Redesigning a minibinder for FlgB

The target is FlgB, a rod protein of the bacterial flagellar basal body: MNGIYGNSLSLMTKALDGLWKRQEVISNNLANVDTPGYKSKYVTFEDALRKSLENSHTNGREGILKAIEVAPIEVKEVTGRTERLDGNNVDATDEMVEMTRATYQYQYLLNAVNHDLSRLRTVIKGN

The starting design is a helical minibinder of 87 residues: SQAELLRQIRPLMRAVQNASSREEARRHARRLLRFLEEHRADLEAIVAAVDLPPDTRERARKDRMILYFIILMIALVHEQEEQRRAQ

The predicted pose of the binder on its target:
Amino acid sequence: MNGIYGNSLSLMTKALDGLWKRQEVISNNLANVDTPGYKSKYVTFEDALRKSLENSHTNGREGILKAIEVAPIEVKEVTGRTERLDGNNVDATDEMVEMTRATYQYQYLLNAVNHDLSRLRTVIKGN
Amino acid sequence: SQAELLRQIRPLMRAVQNASSREEARRHARRLLRFLEEHRADLEAIVAAVDLPPDTRERARKDRMILYFIILMIALVHEQEEQRRAQ
């Protein structure tokens, strides 16, 4: 029940949660494209997951599952981007880039959850 | 046709995904956004035929970027269905 496939499923479930949050944040950025002073947000997930896994590597499978479960999905403010006169820094082109990439991440992970991991090669081959 | 529109969106999406720099990704994203804007009415028809949760449908109606997100999802699902049927 909790073999190598179990760790992969836990990772995929956590990644889907991160992708959902990412889509929510992108939608909020776009909804606020005309809101004075609004700062675009982004999700930090993949780095947080990697750090959590590195910090809890010590005791095999149980440590890995715990690290996956506790890895934070954090929302942070975009900095260093050009701001408009009203302080708003939402950029529709940047949001479209993020939306496109998130769409691929979502479909990739959804397919992996729905299929045996040994068949994942077929989906990836289109790249 | 609707299927042809979805097929034309895919290479634009792949160009964004495969870009090796921020500026390259932005160039392709601009092309994708322009294409979506040029075909907006046809894309609205595609989404109208999809069974969506009511609050998602309302958001797509009010916000064209949400409409476009749903279209990108549909384009990838459509690609997956074509690949499944070809096997």
């Amino acid at each position: 029940m909790n073999g190598i496939y179990g760790n992969s499923l836990s990772l995929m479930t956590k990644a889907l949660d991160g992708l959902w949050k990412r889509q929510e944040v992108i939608s909020n950025n776009l909804a606020n494209v005309d809101t004075p002073g609004y700062k675009s947000k982004y999700v930090t997930f993949e780095d947080a997951l990697r750090k959590s896994l590195e910090n809890s590597h010590t005791n095999g499978r149980e440590g890995i599952l715990k690290a996956i479960e506790v890895a934070p999905i954090e929302v942070k403010e975009v900095t260093g981007r050009t701001e408009r006169l009203d302080g708003n820094n939402v950029d529709a082109t940047d949001e479209m880039v993020e939306m496109t990439r998130a769409t691929y991440q979502y479909q990739y992970l959804l397919n992996a959850v729905n299929h045996d991991l040994s068949r994942l090669r077929t989906v990836i081959k289109g790249n | 046709s609707q299927a042809e529109l979805l097929r034309q969106i895919r290479p634009l999406m792949r160009a964004v995904q495969n870009a090796s720099s921020r500026e390259e990704a932005r160039r392709h994203a601009r092309r994708l956004l322009r294409f979506l804007e040029e075909h907006r009415a046809d894309l609205e028809a595609i989404v109208a035929a999809v069974d969506l949760p009511p609050d998602t449908r309302e958001r797509a109606r009010k916000d064209r970027m949400i409409l476009y997100f749903i279209i990108l999802m549909i384009a990838l699902v459509h690609e997956q269905e074509e690949q499944r049927r070809a096997q």

All structures and binding outcomes here come from computation, not measurement.

The site lies mostly along FlgB's Asp91 to Asn111, with a second helix contributing Gln23 and Leu30. Binder helix 1 rests against the target's Val97, Thr100, Thr103 and Tyr104. Helix 2 covers Met96 and forms salt bridges to Asp91 and Asp94, while helix 4 reaches from Leu30 across Met99 to Asn111. Each variant is built from, and compared with, the best design so far, called the current lead. Substitutions always refer to the binder.

Ile66→Ala + Ile74→Leu is predicted to boost binding and becomes the current lead. Both positions are in helix 4. Ile66 only grazes FlgB's Ser27, whereas the smaller alanine settles against Trp20 and Gln23 in a shifted pose. Leu74 reaches the target's Tyr5 and Met12, where isoleucine has no lasting contact. Either substitution could be responsible.

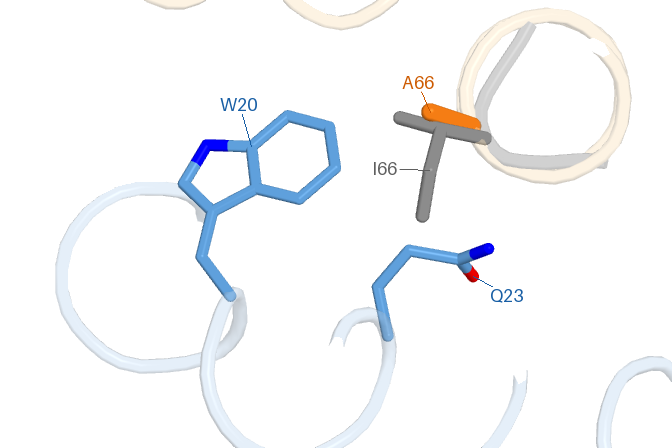
Ile66→Ala beside FlgB's Trp20 and Gln23, with the old side chain gray, the new one orange and target residues blue. Here and below, any dashes link polar atoms that lie close in one sampled model; some don't hold up in repeat predictions, and the text doesn't count them.

Ala19→Lys + Arg26→His ranks far lower, and the binder cannot be placed reliably. In the current lead, loop residue Ala19 hardly meets the target, but Arg26 in helix 2 pairs with FlgB's Asp91 and Asp94. Histidine is shorter and mostly uncharged, so losing those salt bridges is a plausible cause.

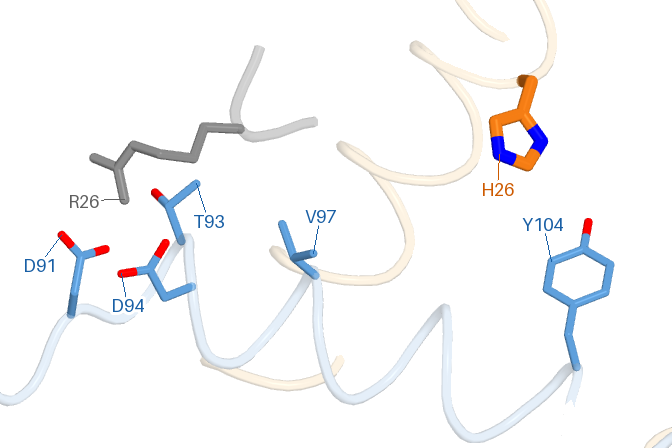
Arg26→His, overlaid on the earlier pose, near FlgB's Asp91, Thr93 and Asp94.

Leu74→Ile + Leu76→Val leaves the ranking about level and is not kept. Position 74 trades the target's Tyr5 and Met12 for Leu9, while Val76 holds Thr103 and Gln107 but loses Tyr104. Restoring isoleucine at little apparent cost hints that Ala66 matters more in the earlier gain.

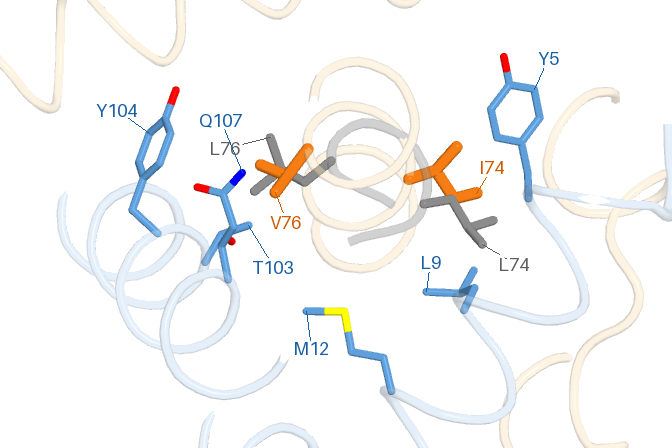
Leu76→Val and Leu74→Ile with FlgB's Tyr5, Leu9, Met12, Thr103, Tyr104 and Gln107.

With Leu32→Tyr + Leu74→Val + Arg85→Leu, predicted binding diminishes. Tyr32 still meets FlgB's Met96, but the short Val74 only brushes Tyr5 and Leu9, and position 85 loses its hydrogen bond to the target's Gly3 backbone. The cost could come from any of the three.

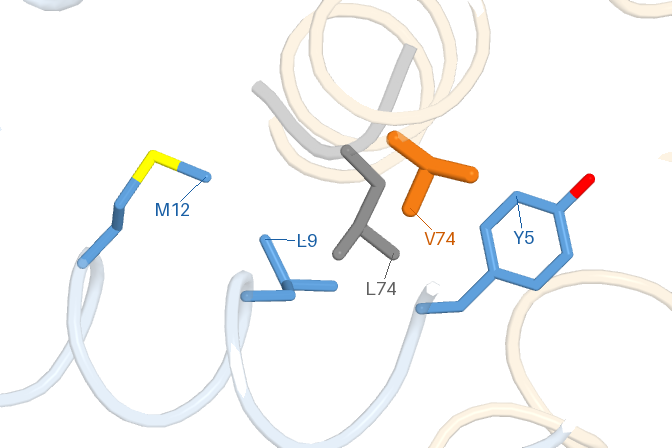
Leu74→Val near FlgB's Tyr5, Leu9 and Met12.

Arg26→Glu + Leu52→Met + Leu72→Phe ranks lower. Loop position 52 stays marginal, and Phe72 extends leucine's contact with FlgB's Thr103 to Met96, Met99 and Thr100. Glu26, however, puts a negative charge beside the target's Asp91 and Asp94. That repulsion may outweigh any benefit from the added packing.

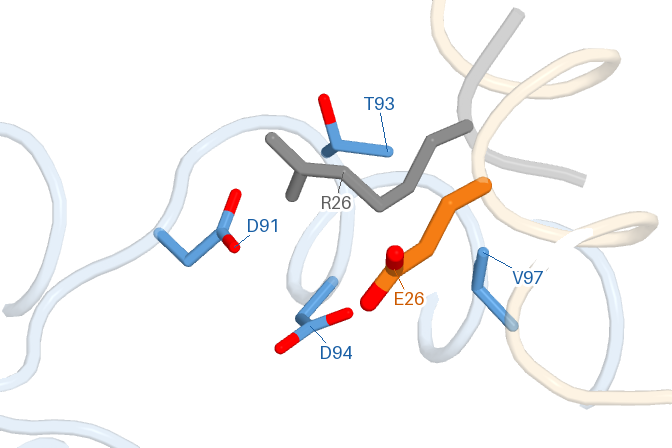
Arg26→Glu beside FlgB's Asp91, Thr93, Asp94 and Val97.

Ile46→Arg + Leu52→Glu + Ile70→Val is predicted to diminish binding. The newly charged positions give up faint contacts with the target's Tyr5, Met12 and Thr13, and the pose shifts. Ile70 leans on FlgB's Trp20, a contact that valine loses, perhaps because it is one carbon smaller.

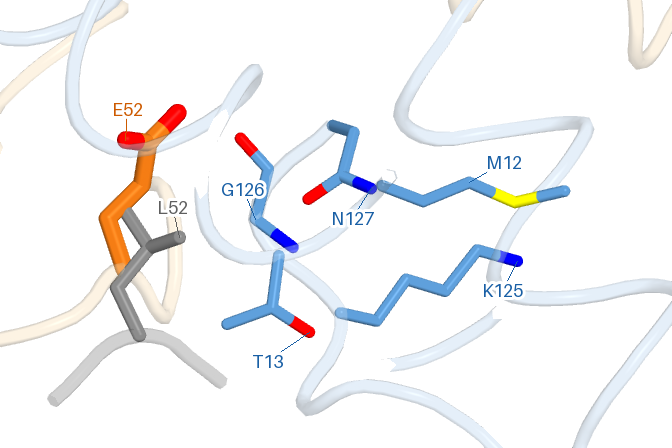
Leu52→Glu with FlgB's Met12, Thr13 and Lys125 to Asn127.

Ala66→Arg + Met73→Ala + Gln80→Ala ranks lower. Arg66 gains a salt bridge to FlgB's Asp17, but Ala73 loses Thr103 and Tyr106, and Ala80 cannot make glutamine's hydrogen bond to Asn111. The new charge pair apparently does not make up for trimming helix 4's side chains.

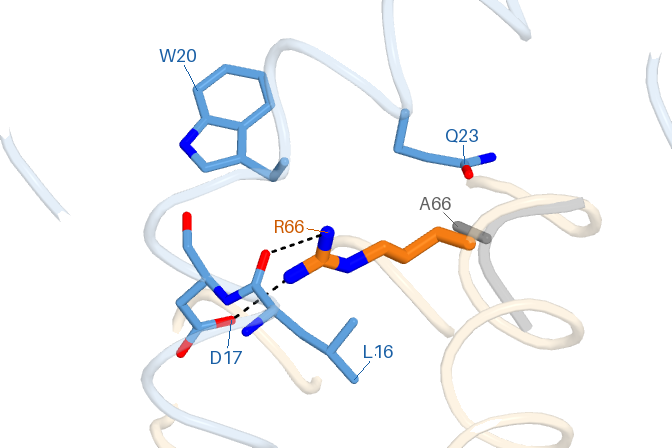
Ala66→Arg among FlgB's Leu16, Asp17, Trp20 and Gln23.

Leu74→Phe + His78→Lys makes little difference to predicted binding, so the current lead stays. The pose shifts, and both positions let go of the target's N-terminal region, where the old residues touch Ile4, Tyr5 and Met12. That patch therefore looks dispensable.

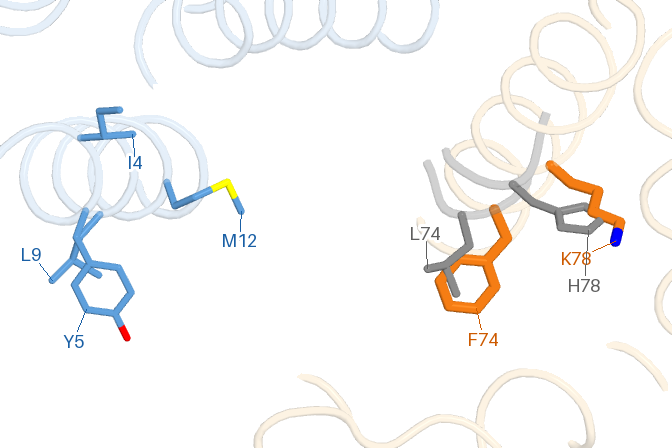
Leu74→Phe and His78→Lys with FlgB's Ile4, Tyr5, Leu9 and Met12.

Leu33→Met + Phe69→Pro ranks higher and is carried forward. In helix 2, the longer methionine keeps FlgB's Met96 and adds Ala92 and Thr93. Pro69 retains the target's Met99 but gives up Leu16, Gln23 and Tyr106. As the pose shifts, binder Met73 and Gln80 both engage FlgB's Gln107. Proline usually strains a helix, but removing the bulky ring may let this one sit better.

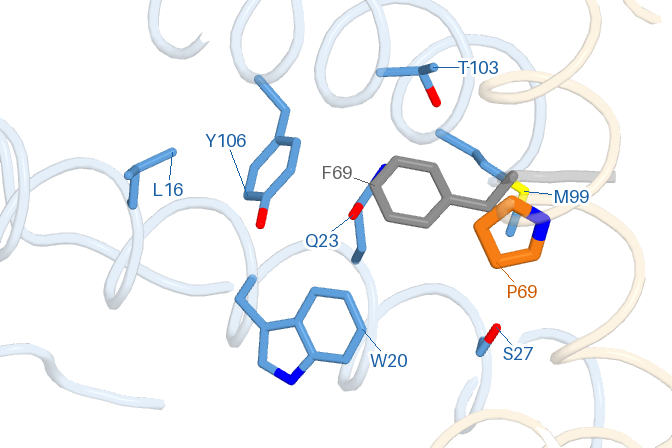
Phe69→Pro amid FlgB residues including Leu16, Gln23, Met99 and Tyr106.

Arg10→Val + Met13→Tyr + Arg26→Leu sharply diminishes predicted binding, leaving no trustworthy model of the complex. Arg10 is peripheral in the current lead, but Met13 in helix 1 nestles among the target's Thr100, Thr103 and Tyr104. Tyrosine may be too bulky there, and Leu26 cannot form arginine's salt bridges.

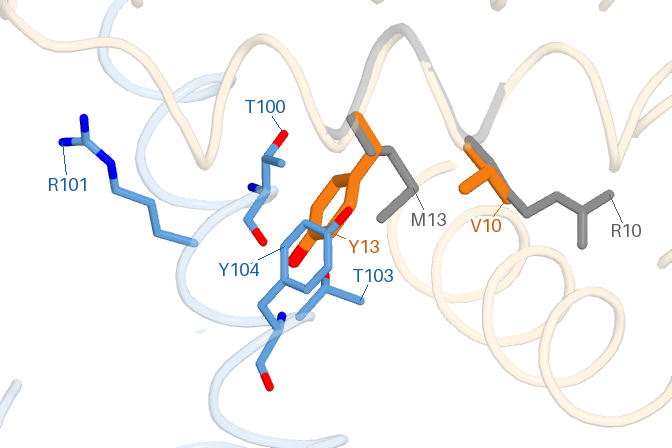
Met13→Tyr and Arg10→Val, overlaid on the earlier pose, near FlgB's Thr100, Thr103 and Tyr104.

Arg31→Glu + Pro69→Lys + Met73→Pro ranks far lower, with the binder's placement uncertain. Arg31 has no stable contact to lose. Lys69, though, brings charge to a position facing FlgB's Met99, and Pro73 may distort helix 4 where methionine meets the target's Thr103, Tyr106 and Gln107.

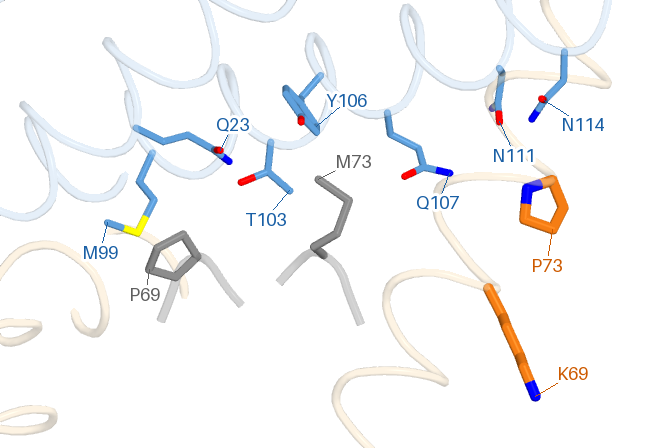
Met73→Pro and Pro69→Lys, overlaid on the earlier pose, near FlgB's Met99, Thr103, Tyr106 and Gln107.

Arg10→Ile + Ala25→Gly + Arg26→Glu is predicted to diminish binding greatly. Ile10 sits clear of the target, and glycine loses most of alanine's contact with FlgB's Val97. Glu26 again faces a like charge at Asp91. Binder Arg22 picks up that aspartate in the shifted pose, evidently without rescuing the design.

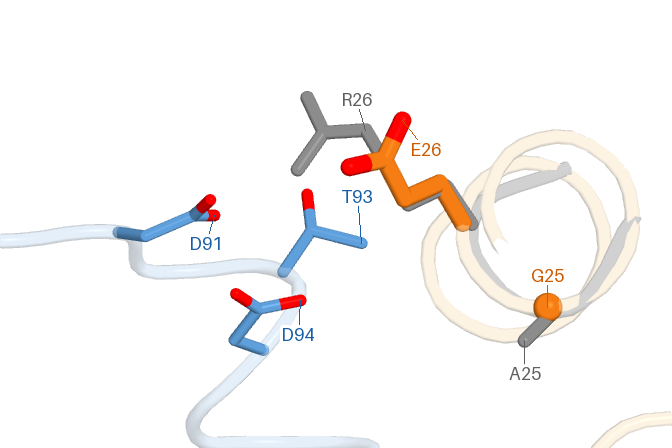
Arg26→Glu and Ala25→Gly beside FlgB's Asp91, Thr93 and Asp94.

Arg14→Glu + Met33→Leu + Leu72→Ala ranks much lower. Position 14 keeps its backbone hydrogen bond to FlgB's Tyr104, but the pose moves and Leu33 loses Thr93. Ala72 just skims the target's Thr103, where leucine covers both it and Met99. Thinner hydrophobic packing is a likely explanation.

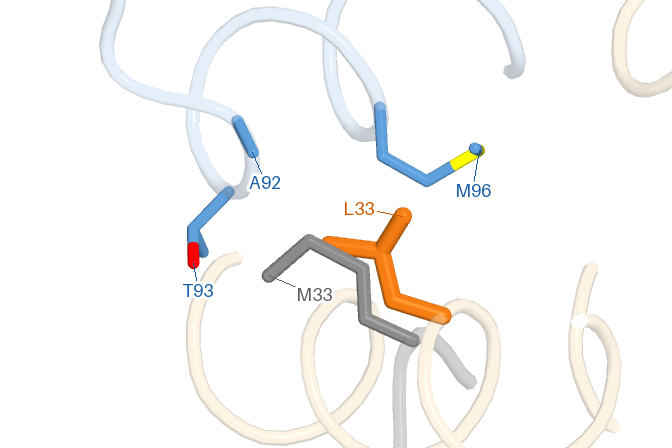
Met33→Leu against FlgB's Ala92, Thr93 and Met96.

With Ala29→Ser + Leu32→Arg, predicted binding diminishes steeply and no dependable pose emerges. Both original helix 2 residues touch FlgB's Met96, and Ala29 also meets Val97. A hydroxyl and a positive charge are probably costly to bury against this greasy patch.

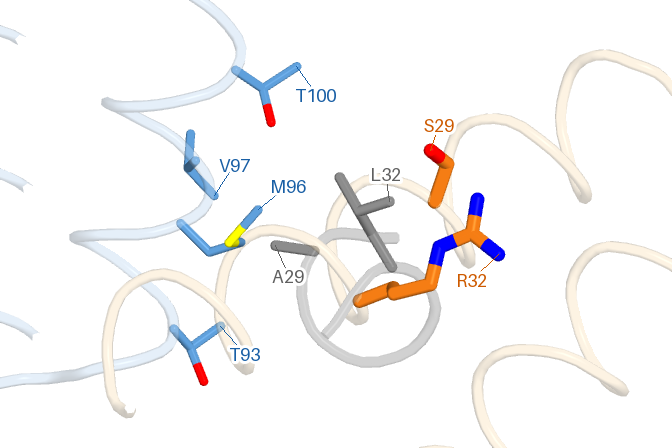
Ala29→Ser and Leu32→Arg, overlaid on the earlier pose, near FlgB's Met96 and Val97.

Val16→Ile + Met65→Pro + Met73→Leu boosts predicted binding and becomes the current lead. Ile16 and Leu73 keep their predecessors' partners. Pro65 lies against FlgB's Ser27, Leu30 and Ala31, replacing a backbone hydrogen bond to Ser27 with packing. It sits in the first turn of helix 4, where proline is often comfortable. Binder Leu36 and Asp63 also gain the target's Met96 and Ala31, respectively, though no single substitution can claim the improvement.

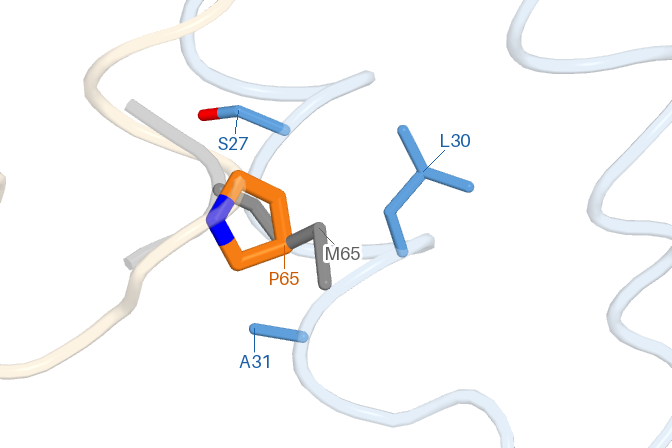
Met65→Pro beside FlgB's Ser27, Leu30 and Ala31.

Asp63→Asn + Arg64→Lys ranks about the same and is not adopted. Loop position 63 exchanges packing against FlgB's Ala31 for a hydrogen bond to Asn28, seemingly an even trade. Neither residue at position 64 holds on to the target.

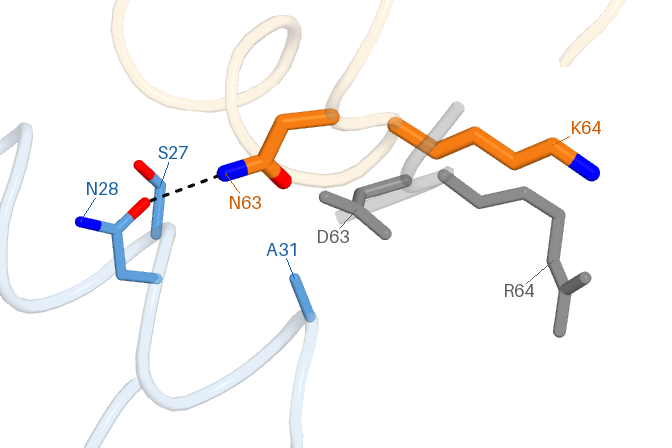
Asp63→Asn and Arg64→Lys with FlgB's Ser27, Asn28 and Ala31.

Leu36→Tyr + Pro65→Ile ranks far lower. Tyr36 loses leucine's contact with FlgB's Met96, and Ile65 meets Gln23 instead of Ser27, Leu30 and Ala31. The larger side chains may fit poorly, loosening separate parts of the interface at once.

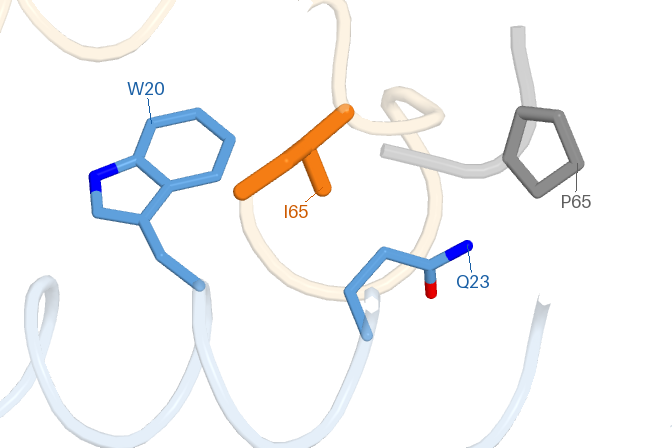
Pro65→Ile near FlgB's Trp20 and Gln23.

Arg14→Glu + Arg64→Lys + Leu72→Arg is predicted to diminish binding. Contacts at positions 14 and 64 are unchanged, but Arg72 leaves the target's Met99 and Thr103 for Glu24 as the pose shifts. A charged side chain seems ill suited to the space leucine fills.

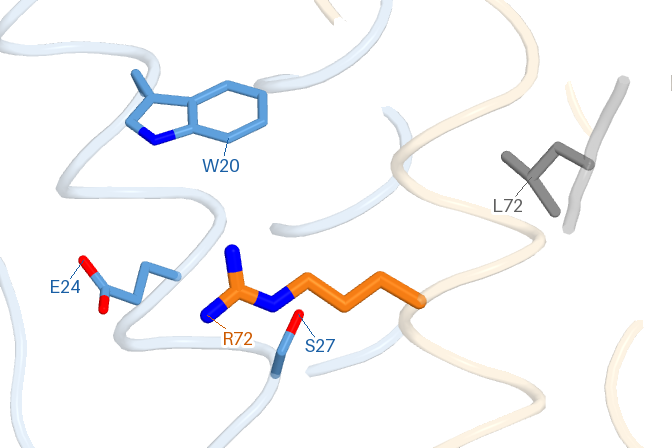
Leu72→Arg with FlgB's Trp20, Glu24 and Ser27.

The best design overall carries Val16→Ile + Leu33→Met + Met65→Pro + Ile66→Ala + Phe69→Pro + Met73→Leu + Ile74→Leu. It ranks far higher than the start, and its interface is predicted with confidence.

Its sequence is: SQAELLRQIRPLMRAIQNASSREEARRHARRLMRFLEEHRADLEAIVAAVDLPPDTRERARKDRPALYPIILLLALVHEQEEQRRAQ

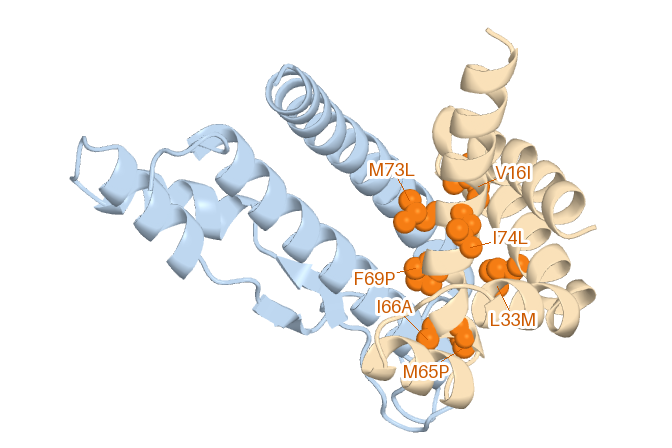
The final complex, with FlgB pale blue, the binder pale orange and side chains that differ from the start as orange spheres.

Against FlgB, the predictions favor a hydrophobic core with matched polar edges, although substitutions made in groups leave each position's role an inference. Binder Arg22 and Arg26 supply positive charge for the target's Asp91 and Asp94, and every variant replacing Arg26 ranks lower. Binder Ala29, Leu32, Met33 and Leu36 surround FlgB's Met96, while Met13, Ile16 and Ala25 offer nonpolar cover to the stretch from Val97 to Tyr104.

On helix 4, the predictions favor medium-sized aliphatic residues at 72, 73 and 76 around the target's Thr103, compact residues at 65, 66 and 69, and a hydrogen-bonding glutamine at 80. They argue against negative charge at 26, polar or charged residues at 29 and 32, proline at 73, and shrinking or charging Leu72. Reaching for FlgB's N-terminal patch appears to add little.